# Designing a minibinder against galactoside O-acetyltransferase

The starting design was a 63-residue minibinder that laid two helices and their connecting loop against the N-terminal helical region of galactoside O-acetyltransferase. Every structure and outcome described here was computed, and no binding was measured.

Target sequence: MNRSSFKKIFNYISYQFTRCAPTNRMRLFGIKRMGYVSIGEHCYIGPNLTITPFGGDYFENNGKNEKLLILKNRVTLGPNVTLLCSMHPEESKLSKIYGKIEAISIEDDVWIGAGAILLGGVQIGHCSIVGAGAVVTKDVPPRTVVAGVPARPIKTLGDCE

Starting binder: MSDREIRTRLRYRIAKREHPGLTDDEIEEVFREYAKGFAEDYGENLDELIALHRRVVAEYRAQ

Folding the sequences together gives this model.
């Protein structure tokens, strides 16, 4: 198997393993092997994590060592979280006008609630909480709870040290 | 079923389902990289992981 095909296949299998594995230990192992992910220590990765582009044209056309998902330390992702680093209307006429690939960054001690959706390009500041089912379209400042569709700040947290 | 057996079977099924054109030799090449990772990160024995993978492959071939 050539090196390019190996990397593509390895990354895609690692992604699917991360989604499906029954324990956090296994899901952490999978996500650490995805070539476009950087992850810190002591994270929890809930099951059924969705990350785009998880095996599409981006992997074939972007052999660069570029990180699309950056998780820092002690991040908690609830189950069924969706991270839309790639947002592209593939076969639509809209693809001539719209479509982007932008990194998502999640800082230390962030908690992403179950079923939340994050759009590409957002940064979630440290010690913040994204409510379950929220759709995050803009950066979240540190120590801020956001919720809803679209997500809006609903409260500021104190120090989490 | 042990954690090692669960994850080995899961990874093999994913590889067969998502990449049906891969030979079992090519799948083992991918698995060896995973096994090195488990040895490095969790202190697991590489030879035992390879032996387990080959047993799983043999079971699937017998079906």
């Amino acid at each position: 198997m050539n090196r390019s095909s190996f990397k593509k296949i390895f990354n895609y299998i690692s992604y699917q393993f991360t989604r499906c594995a029954p324990t956090n230990r296994m899901r952490l192992f999978g996500i650490k092997r995805m070539g476009y992910v950087s992850i810190g220590e002591h994270c929890y990765i809930g099951p059924n994590l969705t990350i785009t582009p998880f095996g599409g044209d981006y992997f074939e056309n972007n052999g660069k060592n570029e990180k699309l998902l950056i998780l820092k330390n002690r991040v908690t992702l609830g189950p069924n979280v969706t991270l839309l680093c790639s947002m592209h209307p593939e076969e639509s006429k809209l693809s001539k006008i719209y479509g982007k690939i932008e990194a998502i960054s999640i800082e230390d001690d962030v908690w992403i609630g179950a079923g939340a959706i994050l759009l590409g390009g957002v940064q979630i500041g440290h010690c913040s909480i994204v409510g379950a089912g929220a759709v995050v379209t803009k950066d979240v400042p540190p120590r801020t709870v956001v919720a809803g569709v679209p997500a809006r700040p609903i409260k500021t947290l104190g120090d989490c040290e | 079923m042990s954690d090692r057996e669960i994850r080995t079977r899961l990874r093999y099924r994913i590889a067969k389902r998502e990449h049906p054109g891969l030979t079992d030799d090519e799948i083992e090449e991918v698995f060896r990289e995973y096994a090195k990772g488990f040895a490095e990160d969790y202190g697991e024995n590489l030879d035992e992981l390879i032996a387990l993978h080959r047993r799983v492959v043999a079971e699937y071939r017998a079906q």

The binder's first helix ran along target Ile13, Phe17 and Met26, and the loop lay over target Ile9 and Tyr12. The second helix covered target Phe6, Phe10 and Phe29. Binder Asp41 and Glu44 formed salt bridges with target Arg33 and Arg25, respectively.

## 1. Gly37 to Trp

Changing Gly37 to Trp in the binder's second helix gave a design inferior to the start by the score. The glycine backbone had hydrogen-bonded to target Arg33. A bulky indole may not have fitted so close to the target, but the variant could not be placed reliably enough to tell.

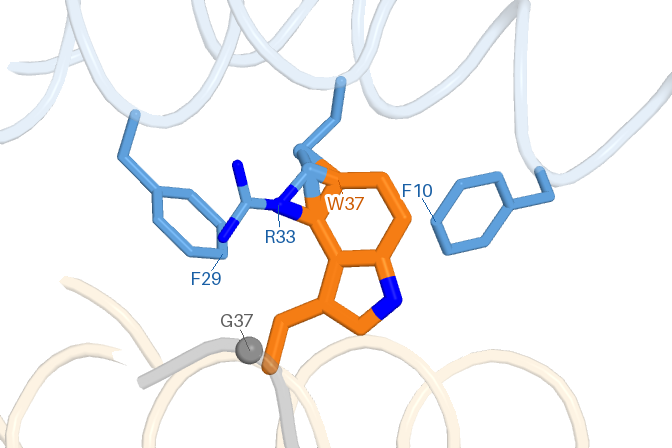
Binder Gly37 to Trp near target Phe10, Phe29 and Arg33, with the old side chain in gray, the new one in orange and target residues in blue. Dashes in these pictures mark polar contacts in a single prediction; the text counts only contacts that most of the models share.

## 2. Ile14 to Pro and Gly37 to Ala

Binder Ile14 became Pro and Gly37 became Ala, and the pair scored as inferior to the start. Ile14, in the first helix, had rested against target Ile13, Gln16 and Phe17. Proline lacks the backbone NH that a helix relies on and may have distorted this stretch. However, the pose was uncertain, and the effect of Ala37 could not be separated.

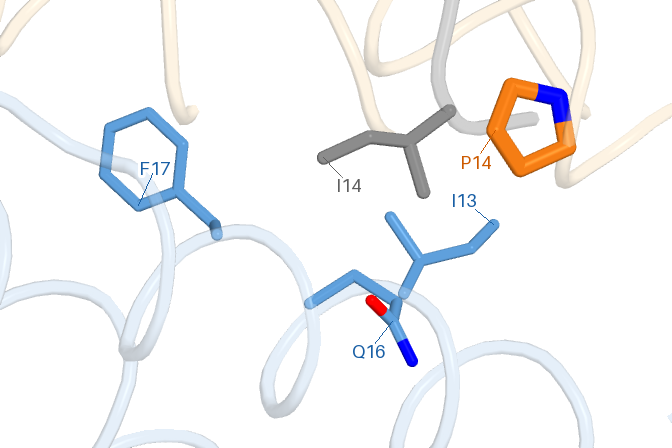
Binder Ile14 to Pro beside target Ile13, Gln16 and Phe17.

## 3. Glu44 to Arg

Replacing Glu44 with Arg, in the loop after the binder's second helix, was inferior by the score. The glutamate had paired with target Arg25, so the substitution may have turned attraction into repulsion. No dependable pose emerged to support this.

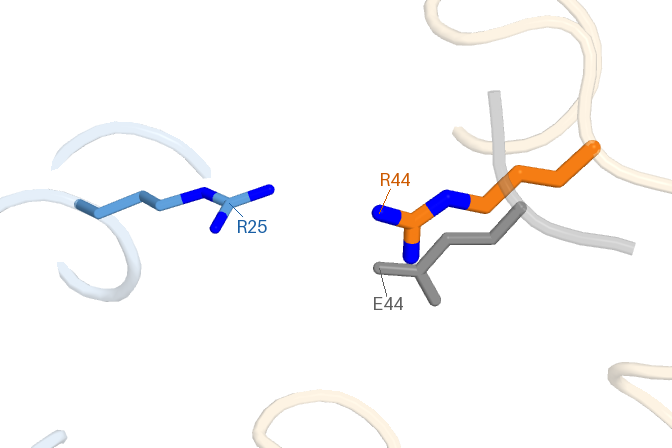
Binder Glu44 to Arg near target Arg25.

## 4. His19 to Phe

With His19 changed to Phe in the binder's connecting loop, the design was far superior by the score and became the best design so far. Both rings lay against target Ile9, Tyr12 and Ile13, but the nonpolar phenyl probably suited that greasy patch better than a polar imidazole.

Elsewhere, binder Val30 reached target Phe10, and binder Tyr34 traded target Phe29 for Arg33. Binder Arg7 left target Met26, and binder Glu18 lost its hydrogen bond to target Tyr12.

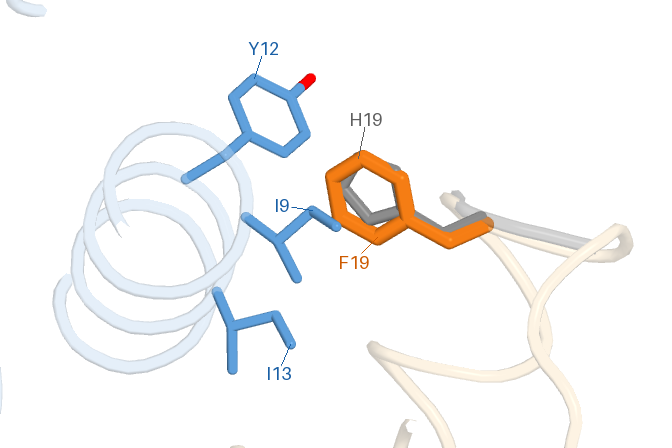
Binder His19 to Phe against target Ile9, Tyr12 and Ile13.

## 5. Glu18 to Tyr

Substituting Tyr for Glu18, at the end of the binder's first helix, produced a superior score, and the change was kept alongside Phe19. The glutamate had touched only target Tyr12. Tyrosine retained that contact and extended to target Gln16, with packing and a hydrogen bond. The bond did not persist in later models, so the ring's broader coverage was the likelier benefit.

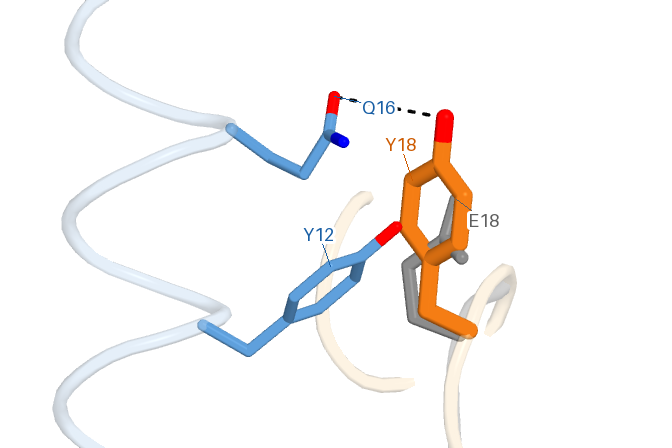
Binder Glu18 to Tyr beside target Tyr12 and Gln16.

## 6. Arg7 to Phe and Tyr42 to Trp

This round changed binder Arg7 to Phe and Tyr42 to Trp. The result was superior by the score, and both were carried forward. In the first helix, Arg7 had touched target Phe17, whereas Phe7 also reached target Phe29. In the second, Tyr42 had lain on target Phe29, whereas Trp42 also covered target Arg25 and Met26.

Binder Val30 gained contact with target Met1 and Ile9, and the binder's Asp41 backbone hydrogen-bonded to target Arg25. The new rings plausibly buried more of the surface around target Phe29, though neither was tested alone.

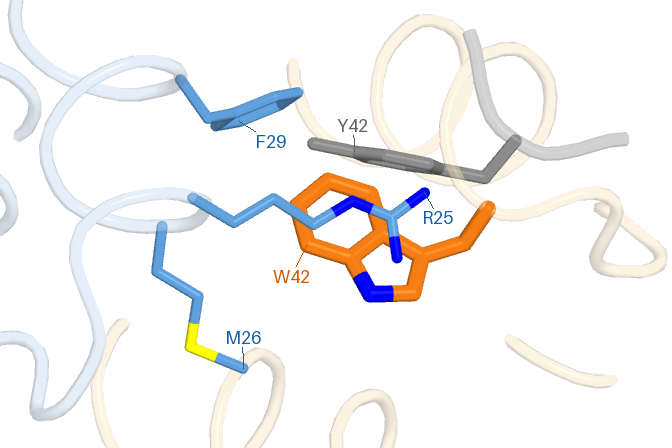
Binder Tyr42 to Trp with target Arg25, Met26 and Phe29, the old binder laid onto the new pose.

## 7. Asp41 to Glu and Asn45 to Asp

Binder Asp41 to Glu, combined with Asn45 to Asp, scored about level with the best design so far and was not adopted. In the second helix, Glu41 preserved the salt bridge to target Arg33 and the backbone bond to target Arg25, and its longer side chain also met target Phe29. Binder position 45, in the following loop, had no lasting target contact in either form.

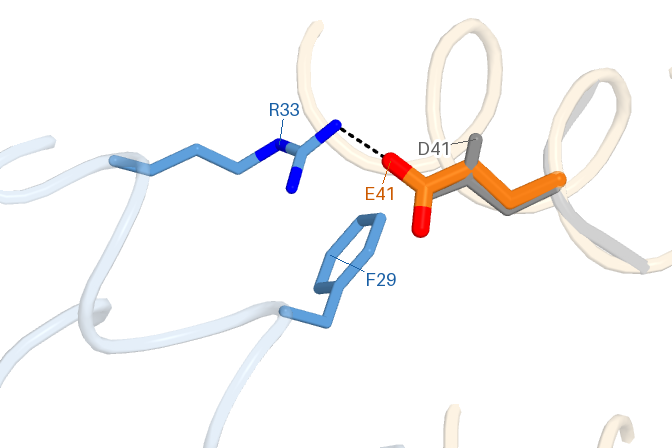
Binder Asp41 to Glu near target Phe29 and Arg33.

## 8. Asn45 to Asp

On its own, binder Asn45 to Asp was inferior by the score. Neither residue engaged the target consistently, so the contacts offered no explanation. The comparison with round 7 suggested that Glu41 had offset a cost from Asp45.

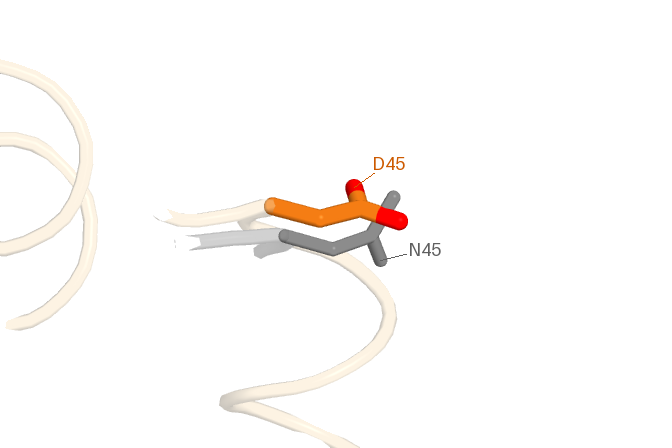
Binder Asn45 to Asp, with no target residue close enough to be drawn.

## 9. Arg11 to Gln

Exchanging Arg11 for Gln in the binder's first helix led to an inferior score. Arginine had lain against target Phe17, while the shorter glutamine only grazed target Ile13 and Phe17. Binder Trp42 also lost target Phe29, and hydrogen bonds from binder Tyr34 to target Phe10 and binder Asp41 to target Arg25 disappeared. Arginine's length may have helped cover Phe17 and steady the neighboring contacts.

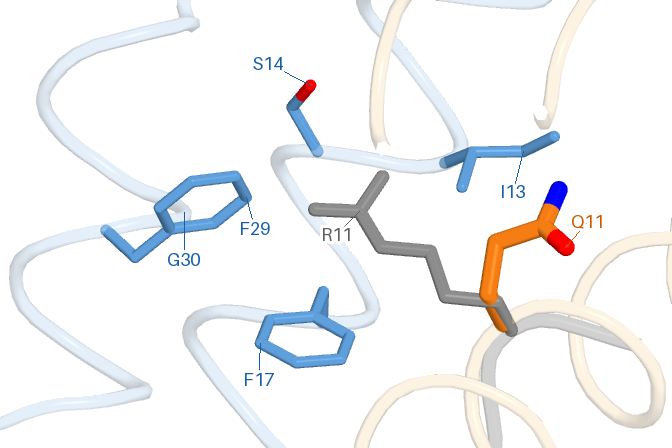
Binder Arg11 to Gln near target Ile13, Ser14, Phe17 and Phe29.

## 10. Asp41 to Pro

The score rated binder Asp41 to Pro far inferior to the best design so far. The backbone bond to target Arg25 survived, but the salt bridge to target Arg33 was gone, and binder Trp42 came away from target Phe29. A new salt bridge between binder Asp3 and target Arg25 did not make up the difference. Both the missing charge and proline's strain on the helix could have contributed.

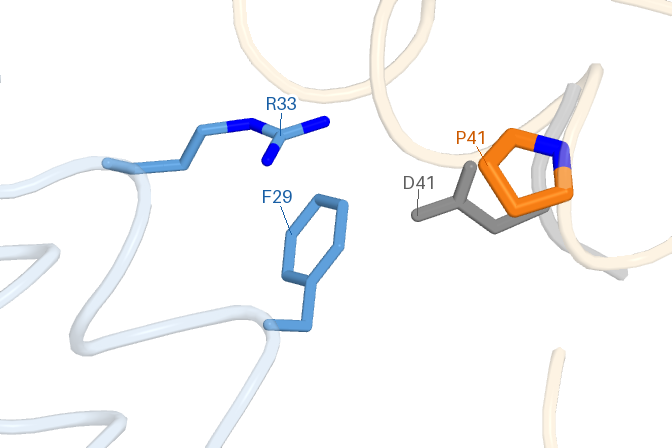
Binder Asp41 to Pro near target Phe29 and Arg33.

## 11. Val30 to Phe

Enlarging Val30 to Phe in the binder's second helix was inferior by the score. Both side chains touched target Met1, Phe6, Ile9 and Phe10. The ring found no new partner and may have crowded a space that valine already filled.

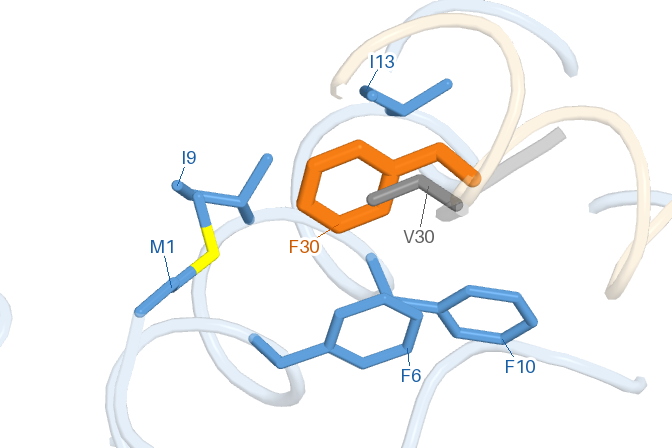
Binder Val30 to Phe among target Met1, Phe6, Ile9, Phe10 and Ile13.

## 12. Glu33 to Val and Phe38 to Met

Two substitutions in the binder's second helix, Glu33 to Val and Phe38 to Met, together scored as inferior. Val33 still touched target Phe6 and Phe10, and Met38 still touched target Phe29, but binder Val30 lost target Met1, Ile9 and Phe10. Valine's weaker preference for helices or the loss of the ring at position 38 may have altered how the helix sat.

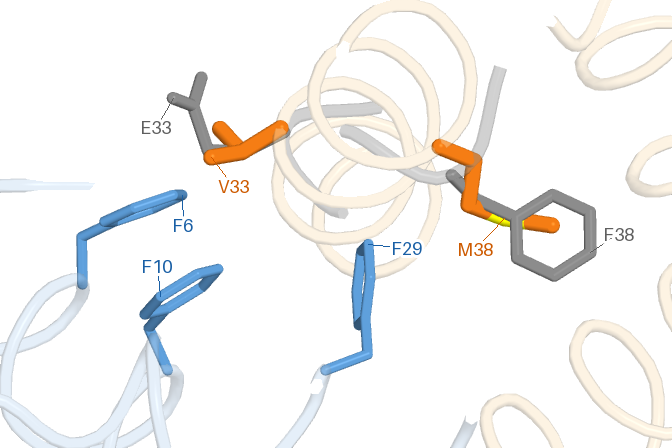
Binder Glu33 to Val and Phe38 to Met with target Phe6, Phe10 and Phe29.

## 13. Tyr34 to Leu

Binder Tyr34 to Leu left the score essentially unchanged, and tyrosine was retained. From the second helix, it had hydrogen-bonded to target Ser14 and the backbones of target Phe10 and Ser14, while packing against target Phe10, Ile13 and Arg33. Leucine kept only the packing on Phe10. The hydrogen bonds may have added little overall, since burying a hydroxyl also costs it its bonds to water.

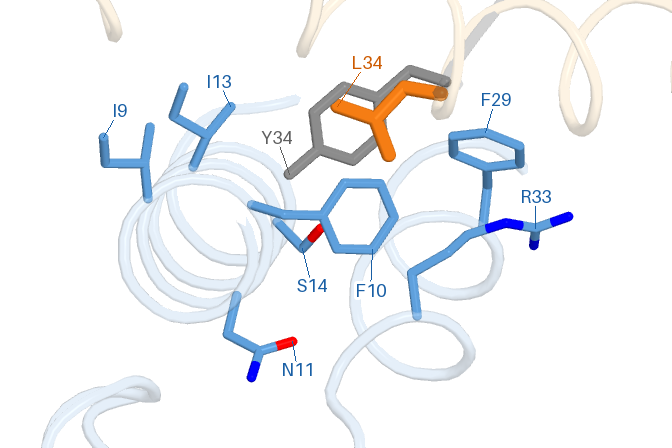
Binder Tyr34 to Leu near target Phe10, Ile13, Ser14 and Arg33.

## 14. Leu10 to Phe and Leu22 to Lys

Changing binder Leu10 to Phe and Leu22 to Lys gave a far inferior score. In the first helix, Leu10 had fitted against target Phe17, Cys20 and Ala21, and the ring exchanged Ala21 for target Gln16. In the loop, Lys22 kept leucine's contact with target Ile9, added target Met1 and hydrogen-bonded to target Ser5.

Meanwhile, binder Ile6 lost target Pro22, and binder Arg11 and Ile14 both lost target Phe17. That pattern suggested the larger ring had displaced the first helix, although a charge beside target Ile9 could also have been costly.

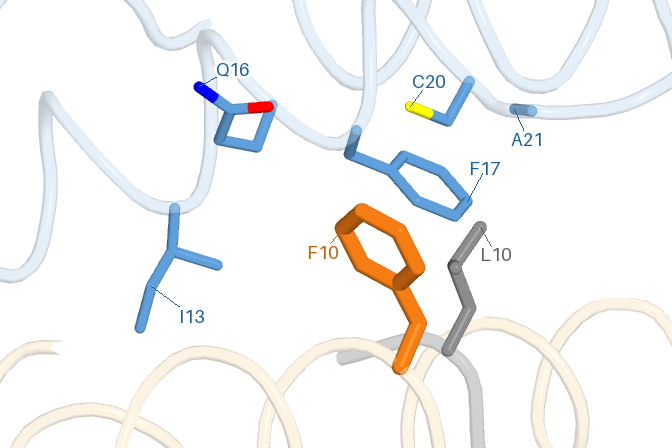
Binder Leu10 to Phe near target Gln16, Phe17, Cys20 and Ala21.

## 15. Tyr18 to Glu

Returning binder Tyr18 to Glu proved far inferior by the score. Glutamate touched and hydrogen-bonded to target Tyr12 but no longer reached target Gln16. As in round 5, a ring spanning both residues appeared to be worth more than a hydrogen bond from a carboxylate.

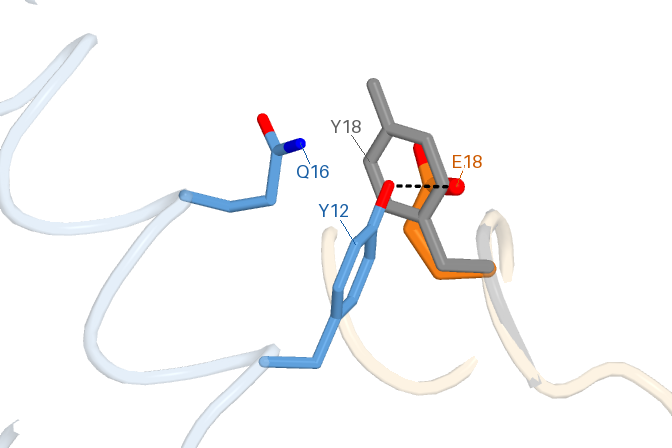
Binder Tyr18 to Glu beside target Tyr12 and Gln16.

## 16. Tyr18 to His and Phe38 to Tyr

Binder Tyr18 to His, paired with Phe38 to Tyr, scored as far inferior to the best design so far. His18 still met target Tyr12 and Gln16, and Tyr38 still met target Phe29. Binder Asp41 lost its backbone bond to target Arg25, which paired with binder Asp3 instead. The smaller, more polar ring at position 18 or the added hydroxyl at 38 could have been responsible.

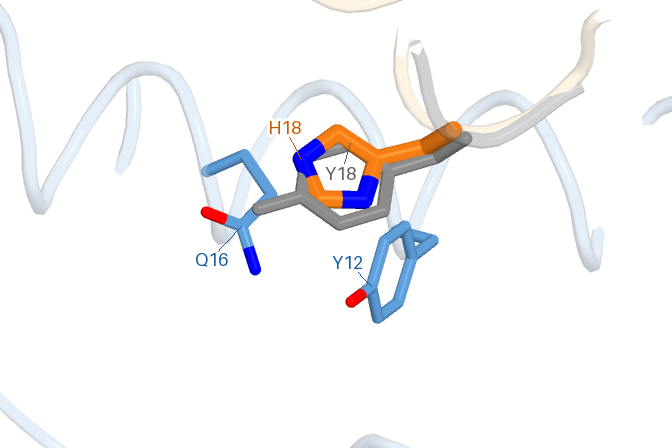
Binder Tyr18 to His beside target Tyr12 and Gln16.

## 17. Val30 to Met

A Met in place of binder Val30 was inferior by the score. It kept target Met1, Phe6 and Ile9 but lost target Phe10. Together with round 11, this suggested that the site preferred a compact side chain to a larger one, whether rigid or flexible.

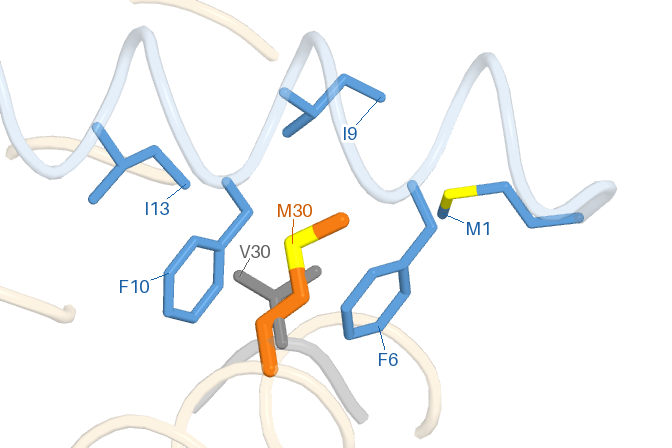
Binder Val30 to Met among target Met1, Phe6, Ile9, Phe10 and Ile13.

## 18. Ile14 to Lys and Leu22 to Arg

Binder Ile14 went to Lys and Leu22 to Arg, and the design was far inferior by the score. Ile14 had covered target Ile13, Gln16 and Phe17, and Leu22 had covered target Ile9. Positive charges probably suited these largely nonpolar surfaces poorly, but no trustworthy pose was obtained, and neither substitution was isolated.

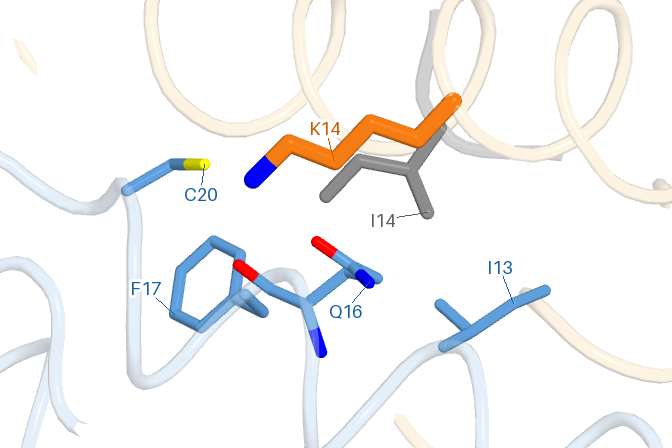
Binder Ile14 to Lys near target Ile13, Gln16, Phe17 and Cys20, the variant laid onto the earlier design's pose.

## The final design and what the target favors

The best design overall came from round 6 and carried Arg7 to Phe, Glu18 to Tyr, His19 to Phe and Tyr42 to Trp. It was far superior to the start by the score, and its interface was predicted with confidence.

Final binder: MSDREIFTRLRYRIAKRYFPGLTDDEIEEVFREYAKGFAEDWGENLDELIALHRRVVAEYRAQ

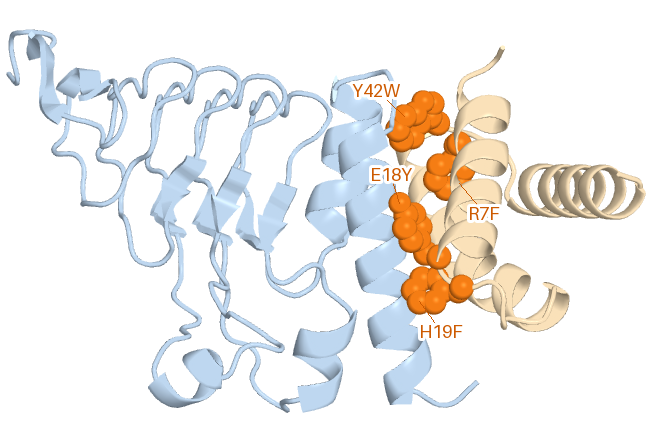
The final complex, with the target in pale blue, the binder in pale orange and the side chains that differ from the start as orange spheres.

The predictions favored broad, mostly nonpolar coverage of the target's N-terminal helices. The clearest preferences were for binder Phe19 over target Ile9, Tyr12 and Ile13, and binder Tyr18 across target Tyr12 and Gln16. Binder Phe7 and Trp42 were favored as a pair around target Phe17, Met26 and Phe29.

Elsewhere, the models favored compact valine at binder position 30, the long arginine at 11, and an acid at 41 facing target Arg33. Binder Leu10, Ile14, Leu22 and Phe38 supplied hydrophobic packing and appeared worth keeping, although they were changed only in paired substitutions. Position 34 accepted leucine about as well as tyrosine.

The predictions argued against proline in the helices, bulk at binder positions 30 and 37, positive charge on the nonpolar patches or at position 44, and aspartate alone at position 45.